# Reading a nanobody interface on the toxin RelE

The surface this nanobody covers is mostly helical, with strands and loops at its edges, and it mixes hydrophobic side chains with charged ones. It belongs to the addiction module toxin RelE from Candidatus Kaiserbacteria.

Target sequence: MYSIVSSHRFSRSLKKIQTSGTFSTSAASNFELIVICLKRGQAVLTTRRDHALASDMSAYRECHIKGDLLLVYRRFDSELIIELVDIGTHAQIFG

Starting nanobody: QVQLVESGGGSVQAGGSLRLSCAASGSGLDINTMGWYRQAPGKQRELVAAILINVVIYYADFVKGRFTISRDNAKNTVYLQMNSLKPEDTAVYYCKAVAIPLRNPSLVYDYWGQGTQVTVSS

Structure prediction before any mutation:
Amino acid sequence: MYSIVSSHRFSRSLKKIQTSGTFSTSAASNFELIVICLKRGQAVLTTRRDHALASDMSAYRECHIKGDLLLVYRRFDSELIIELVDIGTHAQIFG
Amino acid sequence: QVQLVESGGGSVQAGGSLRLSCAASGSGLDINTMGWYRQAPGKQRELVAAILINVVIYYADFVKGRFTISRDNAKNTVYLQMNSLKPEDTAVYYCKAVAIPLRNPSLVYDYWGQGTQVTVSS
């Protein structure tokens, strides 16, 4: 199984969406399921629209937690690490 | 199999405090998430607080800073410190654990405790 680590950016962005009320109970449940799949090296469900980011972020992946709420993560297969990089709306993450 | 044992419930006056504990025991499973739900009579069970995947702490909006969740990973025990209690906090409080079997990684199991009554009188 992969180990989960979180970046400082992820932690700051999570605090913002919790404060604004964007991180609902259903969003929290969906986030948990996504991360469990990532820990096991399993494919993220197609309803999460998981995909590699284009351009200068091609090492990163994004998937949909709920609506416009996204998780950005990176996977290190040799180290068995999943890094949670950012969370938020497309505008909040990519600006 | 995971067994969850809650303790720390009881009766207190409004404004008081209680500390709930939930110890998880079992083998062959990776316990990723532990948290607390509550159910008042005639209402649906609702999330109170959780430590998701050992990295994310979530609190329901009604907590408003009054409760603190923590986890002792060495003991597989989660705690809920409940301060400034109100009569509307009266409910049965359930511990929940989310676990992944080591041998069957496509499965996710939710385990529930038996519940502990919290009663807050005015």

All structures and outcomes here come from computation, and no affinity is measured. Each round applies swaps to the incumbent, the best design so far, and compares the two. Swaps always refer to the nanobody, whose binding loops are CDR1, CDR2 and CDR3. Numbering runs sequentially along each chain and follows no antibody scheme.

## Round 1: P101A + S106L + L107R

Q: What do P101A + S106L + L107R do to CDR3?

A: The design ranks far lower and has no reliable pose. In the incumbent, Leu107 makes a backbone hydrogen bond with target Arg40, Ser106 grazes target Arg40 and Gln42, and Pro101 has no steady partner. A new arginine might repel Arg40, but the three effects cannot be separated.

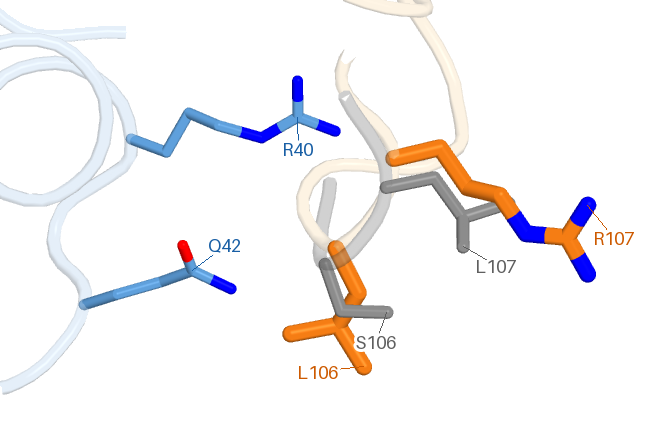
S106L and L107R near target Arg40 and Gln42, with old side chains gray, new ones orange and target residues blue. Dashes in these pictures mark polar contacts in a single prediction; some don't hold up in repeat predictions, and the text doesn't count them.

## Round 2: L52E

Q: How does L52E, which puts a charge in CDR2, fare?

A: The modelled interface deteriorates sharply, leaving the pose uncertain. Leu52 rests against target Ala28, on a helix that also carries Phe31 and Glu32. Glutamate probably suits neither the nonpolar surface nor the neighboring acid.

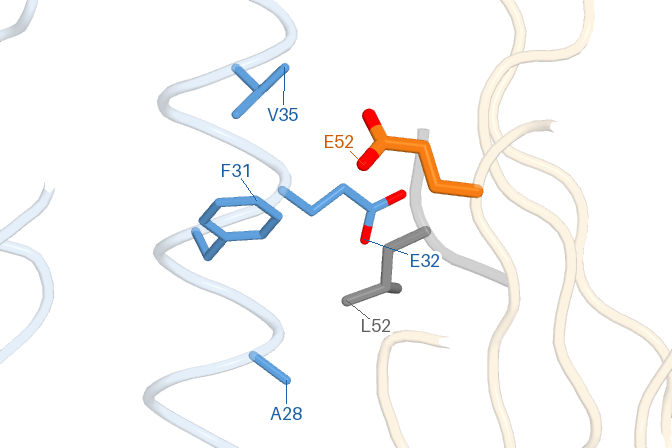
L52E overlaid on the incumbent's pose, with target Ala28, Phe31, Glu32 and Val35.

## Round 3: D30E + V56G + P101G

Q: What follows from D30E + V56G + P101G, one swap per loop?

A: The trio is predicted to diminish binding greatly, and no dependable pose emerges. Val56 nestles among target Phe10, Leu14 and Phe31, where glycine would leave a gap. Lengthening Asp30 could also disturb its salt bridge with target Lys39, so the cause stays open.

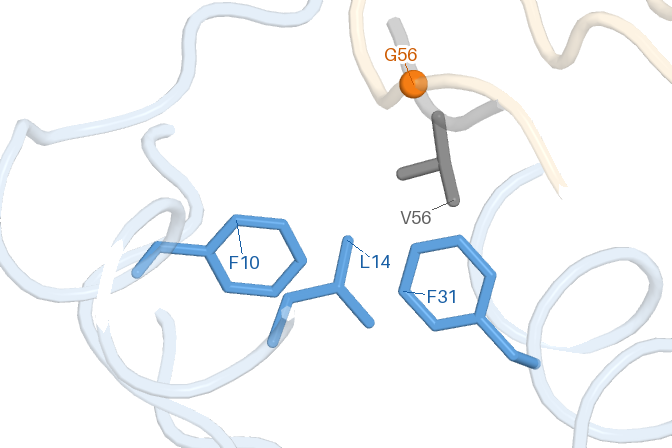
V56G overlaid on the incumbent's pose, with target Phe10, Leu14 and Phe31.

## Round 4: N104Q

Q: Does N104Q, a longer amide in CDR3, matter?

A: The ranking is essentially unchanged. Neither side chain holds a steady contact with the target, which likely explains the indifference.

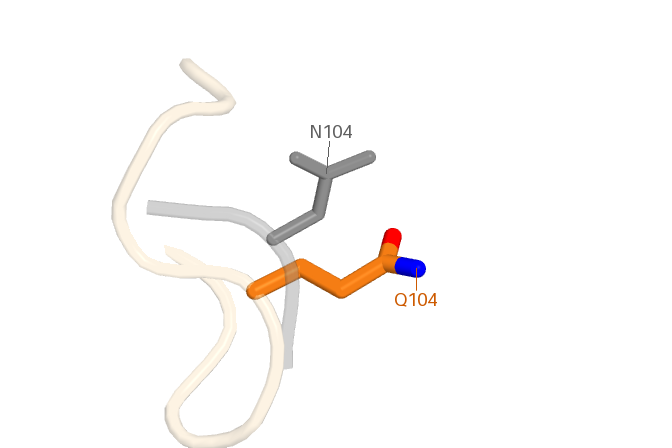
N104Q, with no target residue near enough to draw.

## Round 5: V55I + P105D

Q: What about V55I + P105D, in CDR2 and CDR3?

A: The modelled interface holds level. Ile55 leans on target Ile4 as valine does, and Asp105 keeps the backbone hydrogen bond with target Arg40. The nanobody's Asn32 stops packing against target Lys39, at no evident net cost.

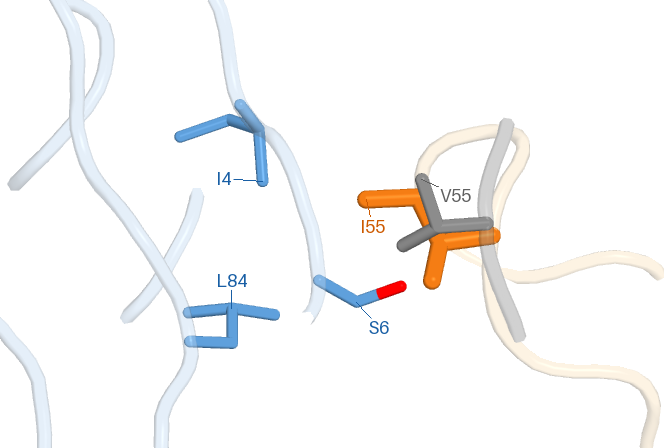
V55I beside target Ile4, Ser6 and Leu84.

## Round 6: I57F + S106A

Q: How do I57F + S106A, one larger side chain and one smaller, compare?

A: They rank alongside the incumbent. Position 57 bonds to target Gln18 through the backbone, which phenylalanine can do equally well. Ala106 gains a backbone hydrogen bond with target Arg40, while Tyr58 loses its contact with target Ser24.

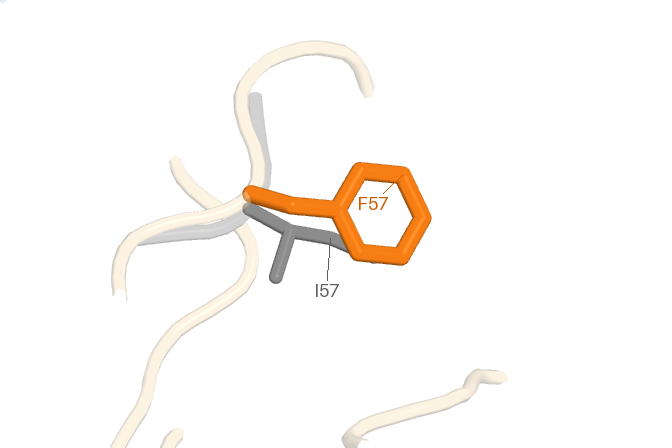
I57F, with no target residue within drawing range.

## Round 7: V98A + P105L

Q: Where do the CDR3 swaps V98A + P105L lead?

A: This is expected to be a much weaker binder, with no trustworthy pose. Val98 only brushes target Glu32 and Ile36, and Pro105 bonds to target Arg40 through the backbone. These contacts do not explain so large a drop, though a change in loop shape might.

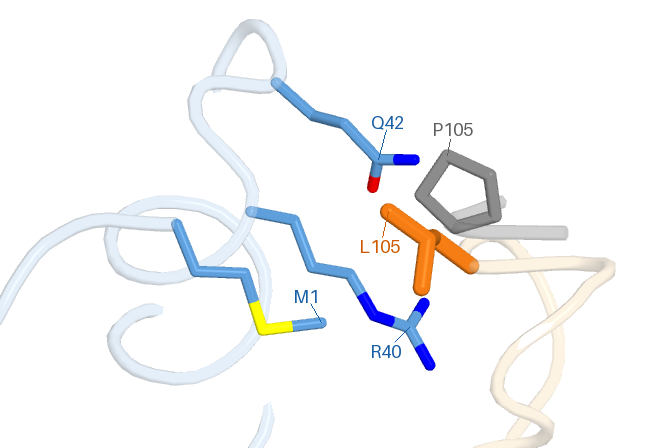
P105L near target Met1, Arg40 and Gln42.

## Round 8: Y58F + S106I

Q: What happens when Y58F + S106I remove two hydroxyls?

A: Predicted binding stays about the same. Phe58 gives up tyrosine's hydrogen bonds to target Thr25 but lies against target Phe23, Ser24, Thr25 and Ala28, suggesting that the ring matters more than the hydroxyl. Ile106, like serine, hardly reaches the target.

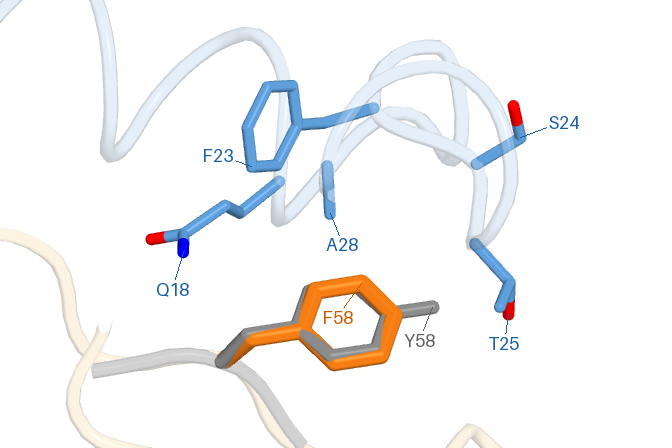
Y58F among target Gln18, Phe23, Ser24, Thr25 and Ala28.

## Round 9: D30E + V56T + P101V

Q: How does the model treat D30E + V56T + P101V?

A: The variant ranks far lower, and its placement is unresolved. Threonine matches Val56 in size but would bring a hydroxyl to target Phe10, Leu14 and Phe31. As in round 3, positions 30 and 101 change too, so Val56's importance remains an inference.

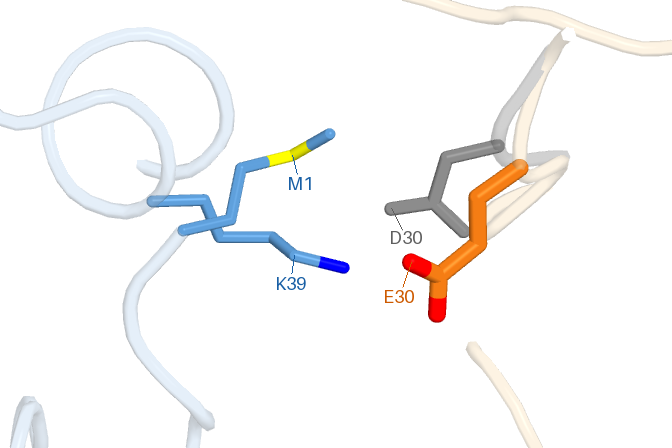
D30E overlaid on the incumbent's pose, with target Met1 and Lys39.

## Round 10: N32D

Q: What does N32D, from amide to acid in CDR1, bring?

A: It is predicted to diminish binding, and the pose becomes unreliable. Asn32 packs against and hydrogen-bonds to target Lys39, so an acid looks like a natural partner. The contacts leave the result unexplained, although another charge near the nanobody's Asp30 may be unwelcome.

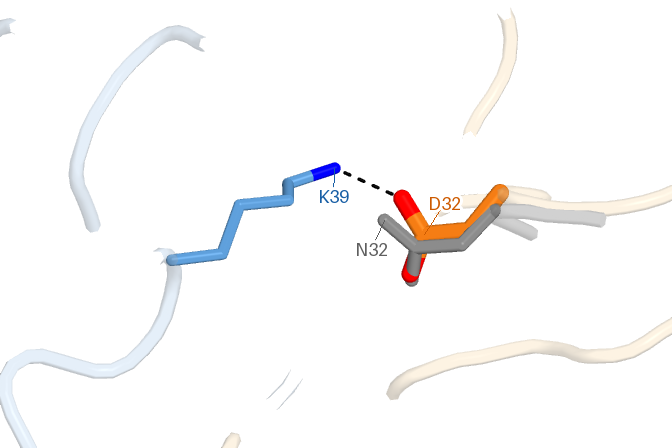
N32D beside target Lys39.

## Round 11: I53M + I57V + S106P

Q: What is the effect of I53M + I57V + S106P, across CDR2 and CDR3?

A: The modelled interface deteriorates, with no convincing pose. Ile53 sits against target Phe31, Glu32 and Val35, where a longer methionine may fit poorly. Proline could also distort CDR3 near target Arg40, while Val57 should still allow the backbone bond to target Gln18.

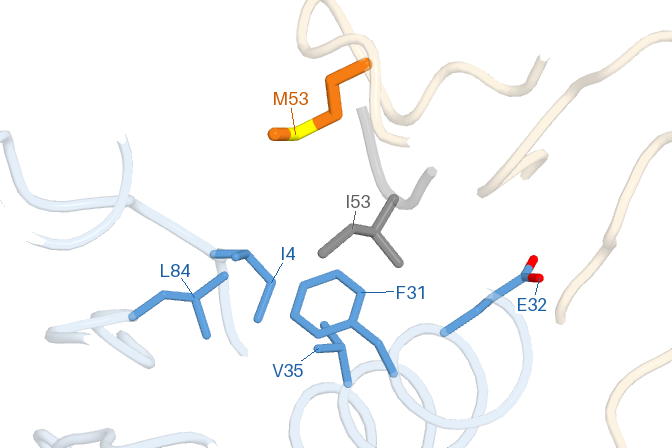
I53M overlaid on the incumbent's pose, with target Ile4, Phe31, Glu32, Val35 and Leu84.

## Round 12: I100F

Q: How does I100F, an aromatic ring in CDR3, perform?

A: It ranks lower and yields no secure pose. Ile100 touches target Met1 and Ile36. Both side chains are hydrophobic, so the trouble is probably the ring's size or shape.

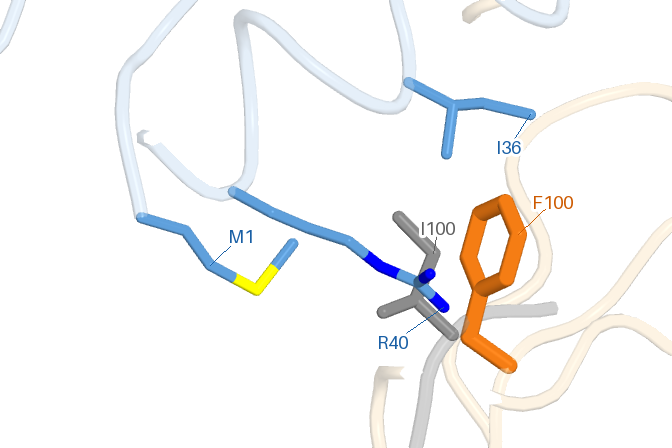
I100F near target Met1, Ile36 and Arg40.

## Round 13: N32D + I53F + Y58R

Q: What comes of N32D + I53F + Y58R, spanning CDR1 and CDR2?

A: A far weaker binder is expected, and the model cannot place it confidently. N32D already ranks lower alone. Phe53 may additionally crowd target Phe31 and Val35, and Arg58 replaces the ring lying against target Phe23 and Ala28 with a charged chain.

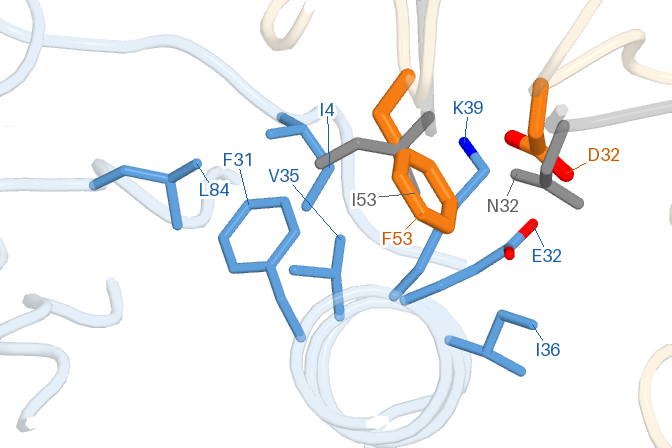
I53F and N32D, with target residues including Phe31, Glu32, Val35 and Lys39.

## Round 14: P105R

Q: What does P105R, a positive charge in CDR3, change?

A: The design ranks lower, and its pose is in doubt. Pro105 makes a backbone hydrogen bond with target Arg40. Since aspartate is tolerated here in round 5, repulsion between arginines is more plausible than a need for proline.

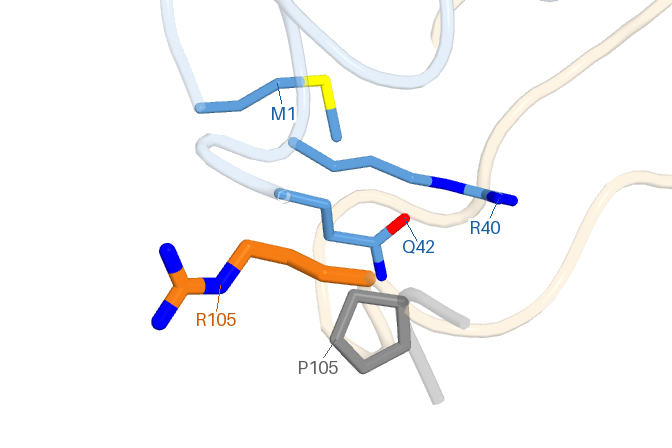
P105R near target Met1, Arg40 and Gln42.

## Round 15: P105E + L107A

Q: And what of P105E + L107A in the same loop?

A: The ranking barely moves. Both positions keep their backbone hydrogen bonds with target Arg40. Leu52 gains contact with target Glu32, while Asn32, Thr33 and Tyr58 lose packing against target Lys39, Glu32 and Ser24, respectively.

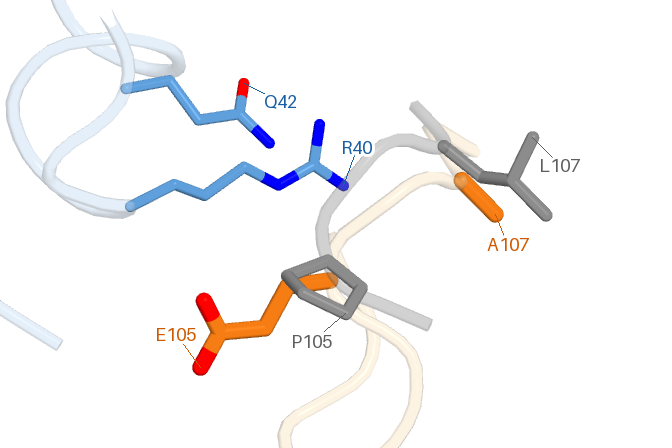
P105E and L107A near target Arg40 and Gln42.

## Round 16: I53V + Y58F + N104D

Q: How do I53V + Y58F + N104D fare in CDR2 and CDR3?

A: The modelled interface improves, and all three swaps enter the new incumbent. Val53 keeps target Glu32 and Val35 but loses Phe31 in this model. Phe58 trades hydrogen bonds for packing on target Thr25, and Asp104 has no steady partner. A smaller residue at 53 may ease the fit, but no swap is isolated.

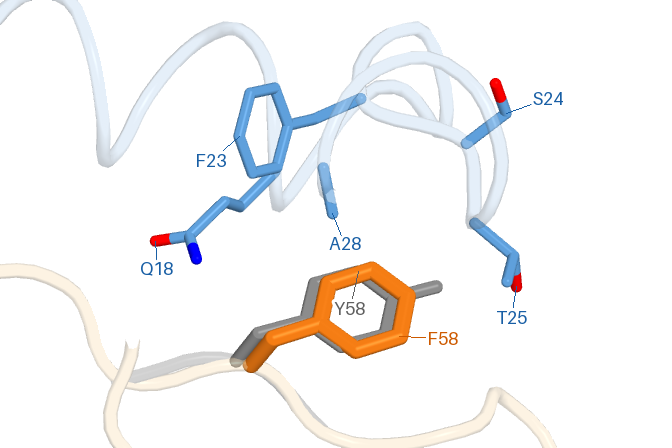
Y58F with target Gln18, Phe23, Ser24, Thr25 and Ala28.

## Round 17: P101D + P105T

Q: What happens when P101D + P105T replace two CDR3 prolines?

A: The pair is predicted to boost binding and is carried forward. Asp101 makes no steady contact, Thr105 retains the backbone bond with target Arg40, and Val108 now packs against that arginine. The loop may settle more comfortably, though neither swap can take sole credit.

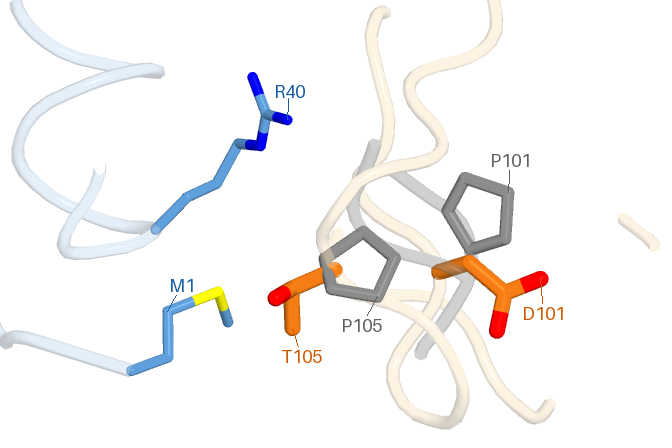
P105T and P101D near target Met1 and Arg40.

## Round 18: D30R + S106N

Q: Where do D30R + S106N, in CDR1 and CDR3, land?

A: They rank far lower, without a credible pose. Asp30 touches target Met1 and forms a salt bridge with target Lys39, which arginine would likely turn into repulsion. Ser106 by now has a backbone bond with target Arg40, so S106N may contribute too.

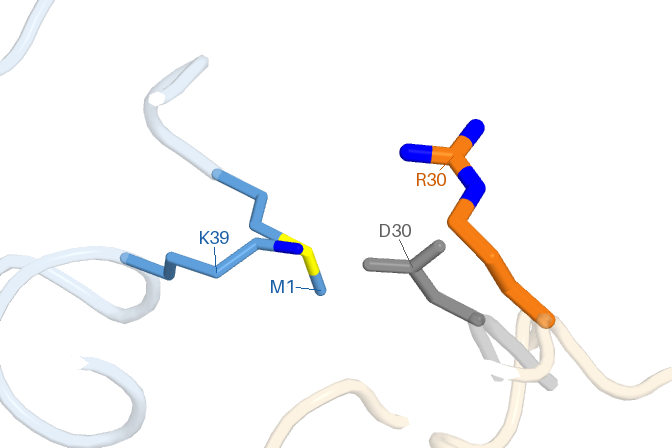
D30R beside target Met1 and Lys39.

## Round 19: N32S

Q: What does N32S, a smaller polar residue in CDR1, do?

A: The variant is expected to be a stronger binder and becomes the incumbent. Ser32 keeps the hydrogen bond to target Lys39 but no longer packs against it. Ile100 now reaches that lysine, and Leu102 reaches target Met1. Serine perhaps makes room for CDR3 without adding aspartate's charge.

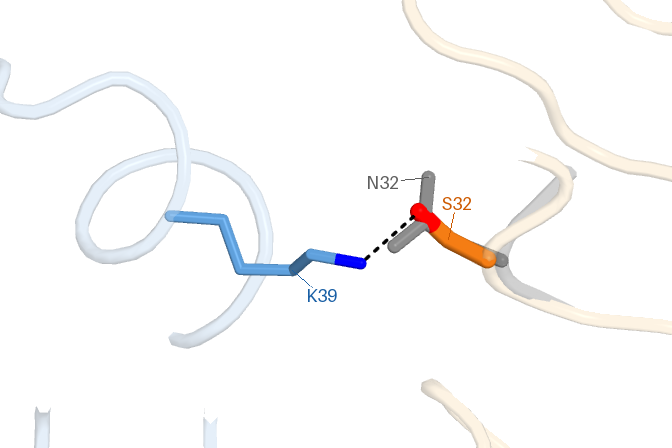
N32S beside target Lys39.

## The final design

The best design carries N32S + I53V + Y58F + P101D + N104D + P105T. It ranks far higher than the start, and its interface is predicted with confidence.

Final nanobody: QVQLVESGGGSVQAGGSLRLSCAASGSGLDISTMGWYRQAPGKQRELVAAILVNVVIFYADFVKGRFTISRDNAKNTVYLQMNSLKPEDTAVYYCKAVAIDLRDTSLVYDYWGQGTQVTVSS

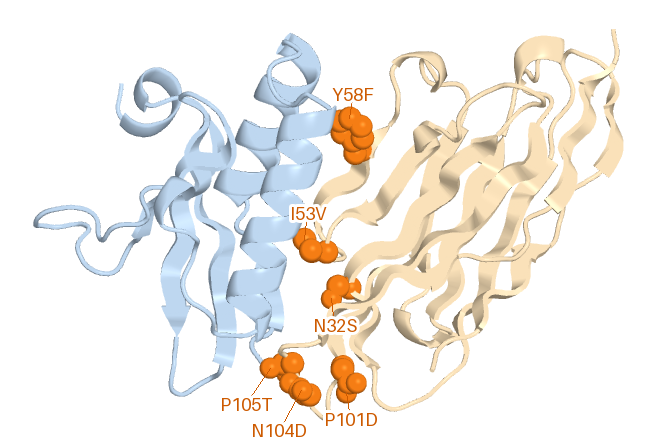
The final complex, with the target pale blue, the nanobody pale orange and side chains that differ from the start as orange spheres.

## What this target wants

In CDR2, the predictions favor a hydrophobic face: Leu52 and a compact Val53 against the target helix around Phe31, valine or isoleucine at 55 against target Ile4, Val56 by target Phe10 and Leu14, and an aromatic ring at 58 against target Phe23 and Ala28.

In CDR1, they favor Asp30 and a small, neutral Ser32 facing target Lys39, with Thr33 hydrogen-bonded to target Glu32. In CDR3, they favor an aliphatic Ile100 against target Met1 and Ile36, and a loop whose backbone can bond with target Arg40, as it does at Thr105 and Ser106.

Single swaps argue against glutamate at 52, aspartate at 32, phenylalanine at 100 and arginine at 105. Combined swaps suggest, less firmly, avoiding a change at Asp30, a larger residue at 53, and glycine or a polar residue at 56.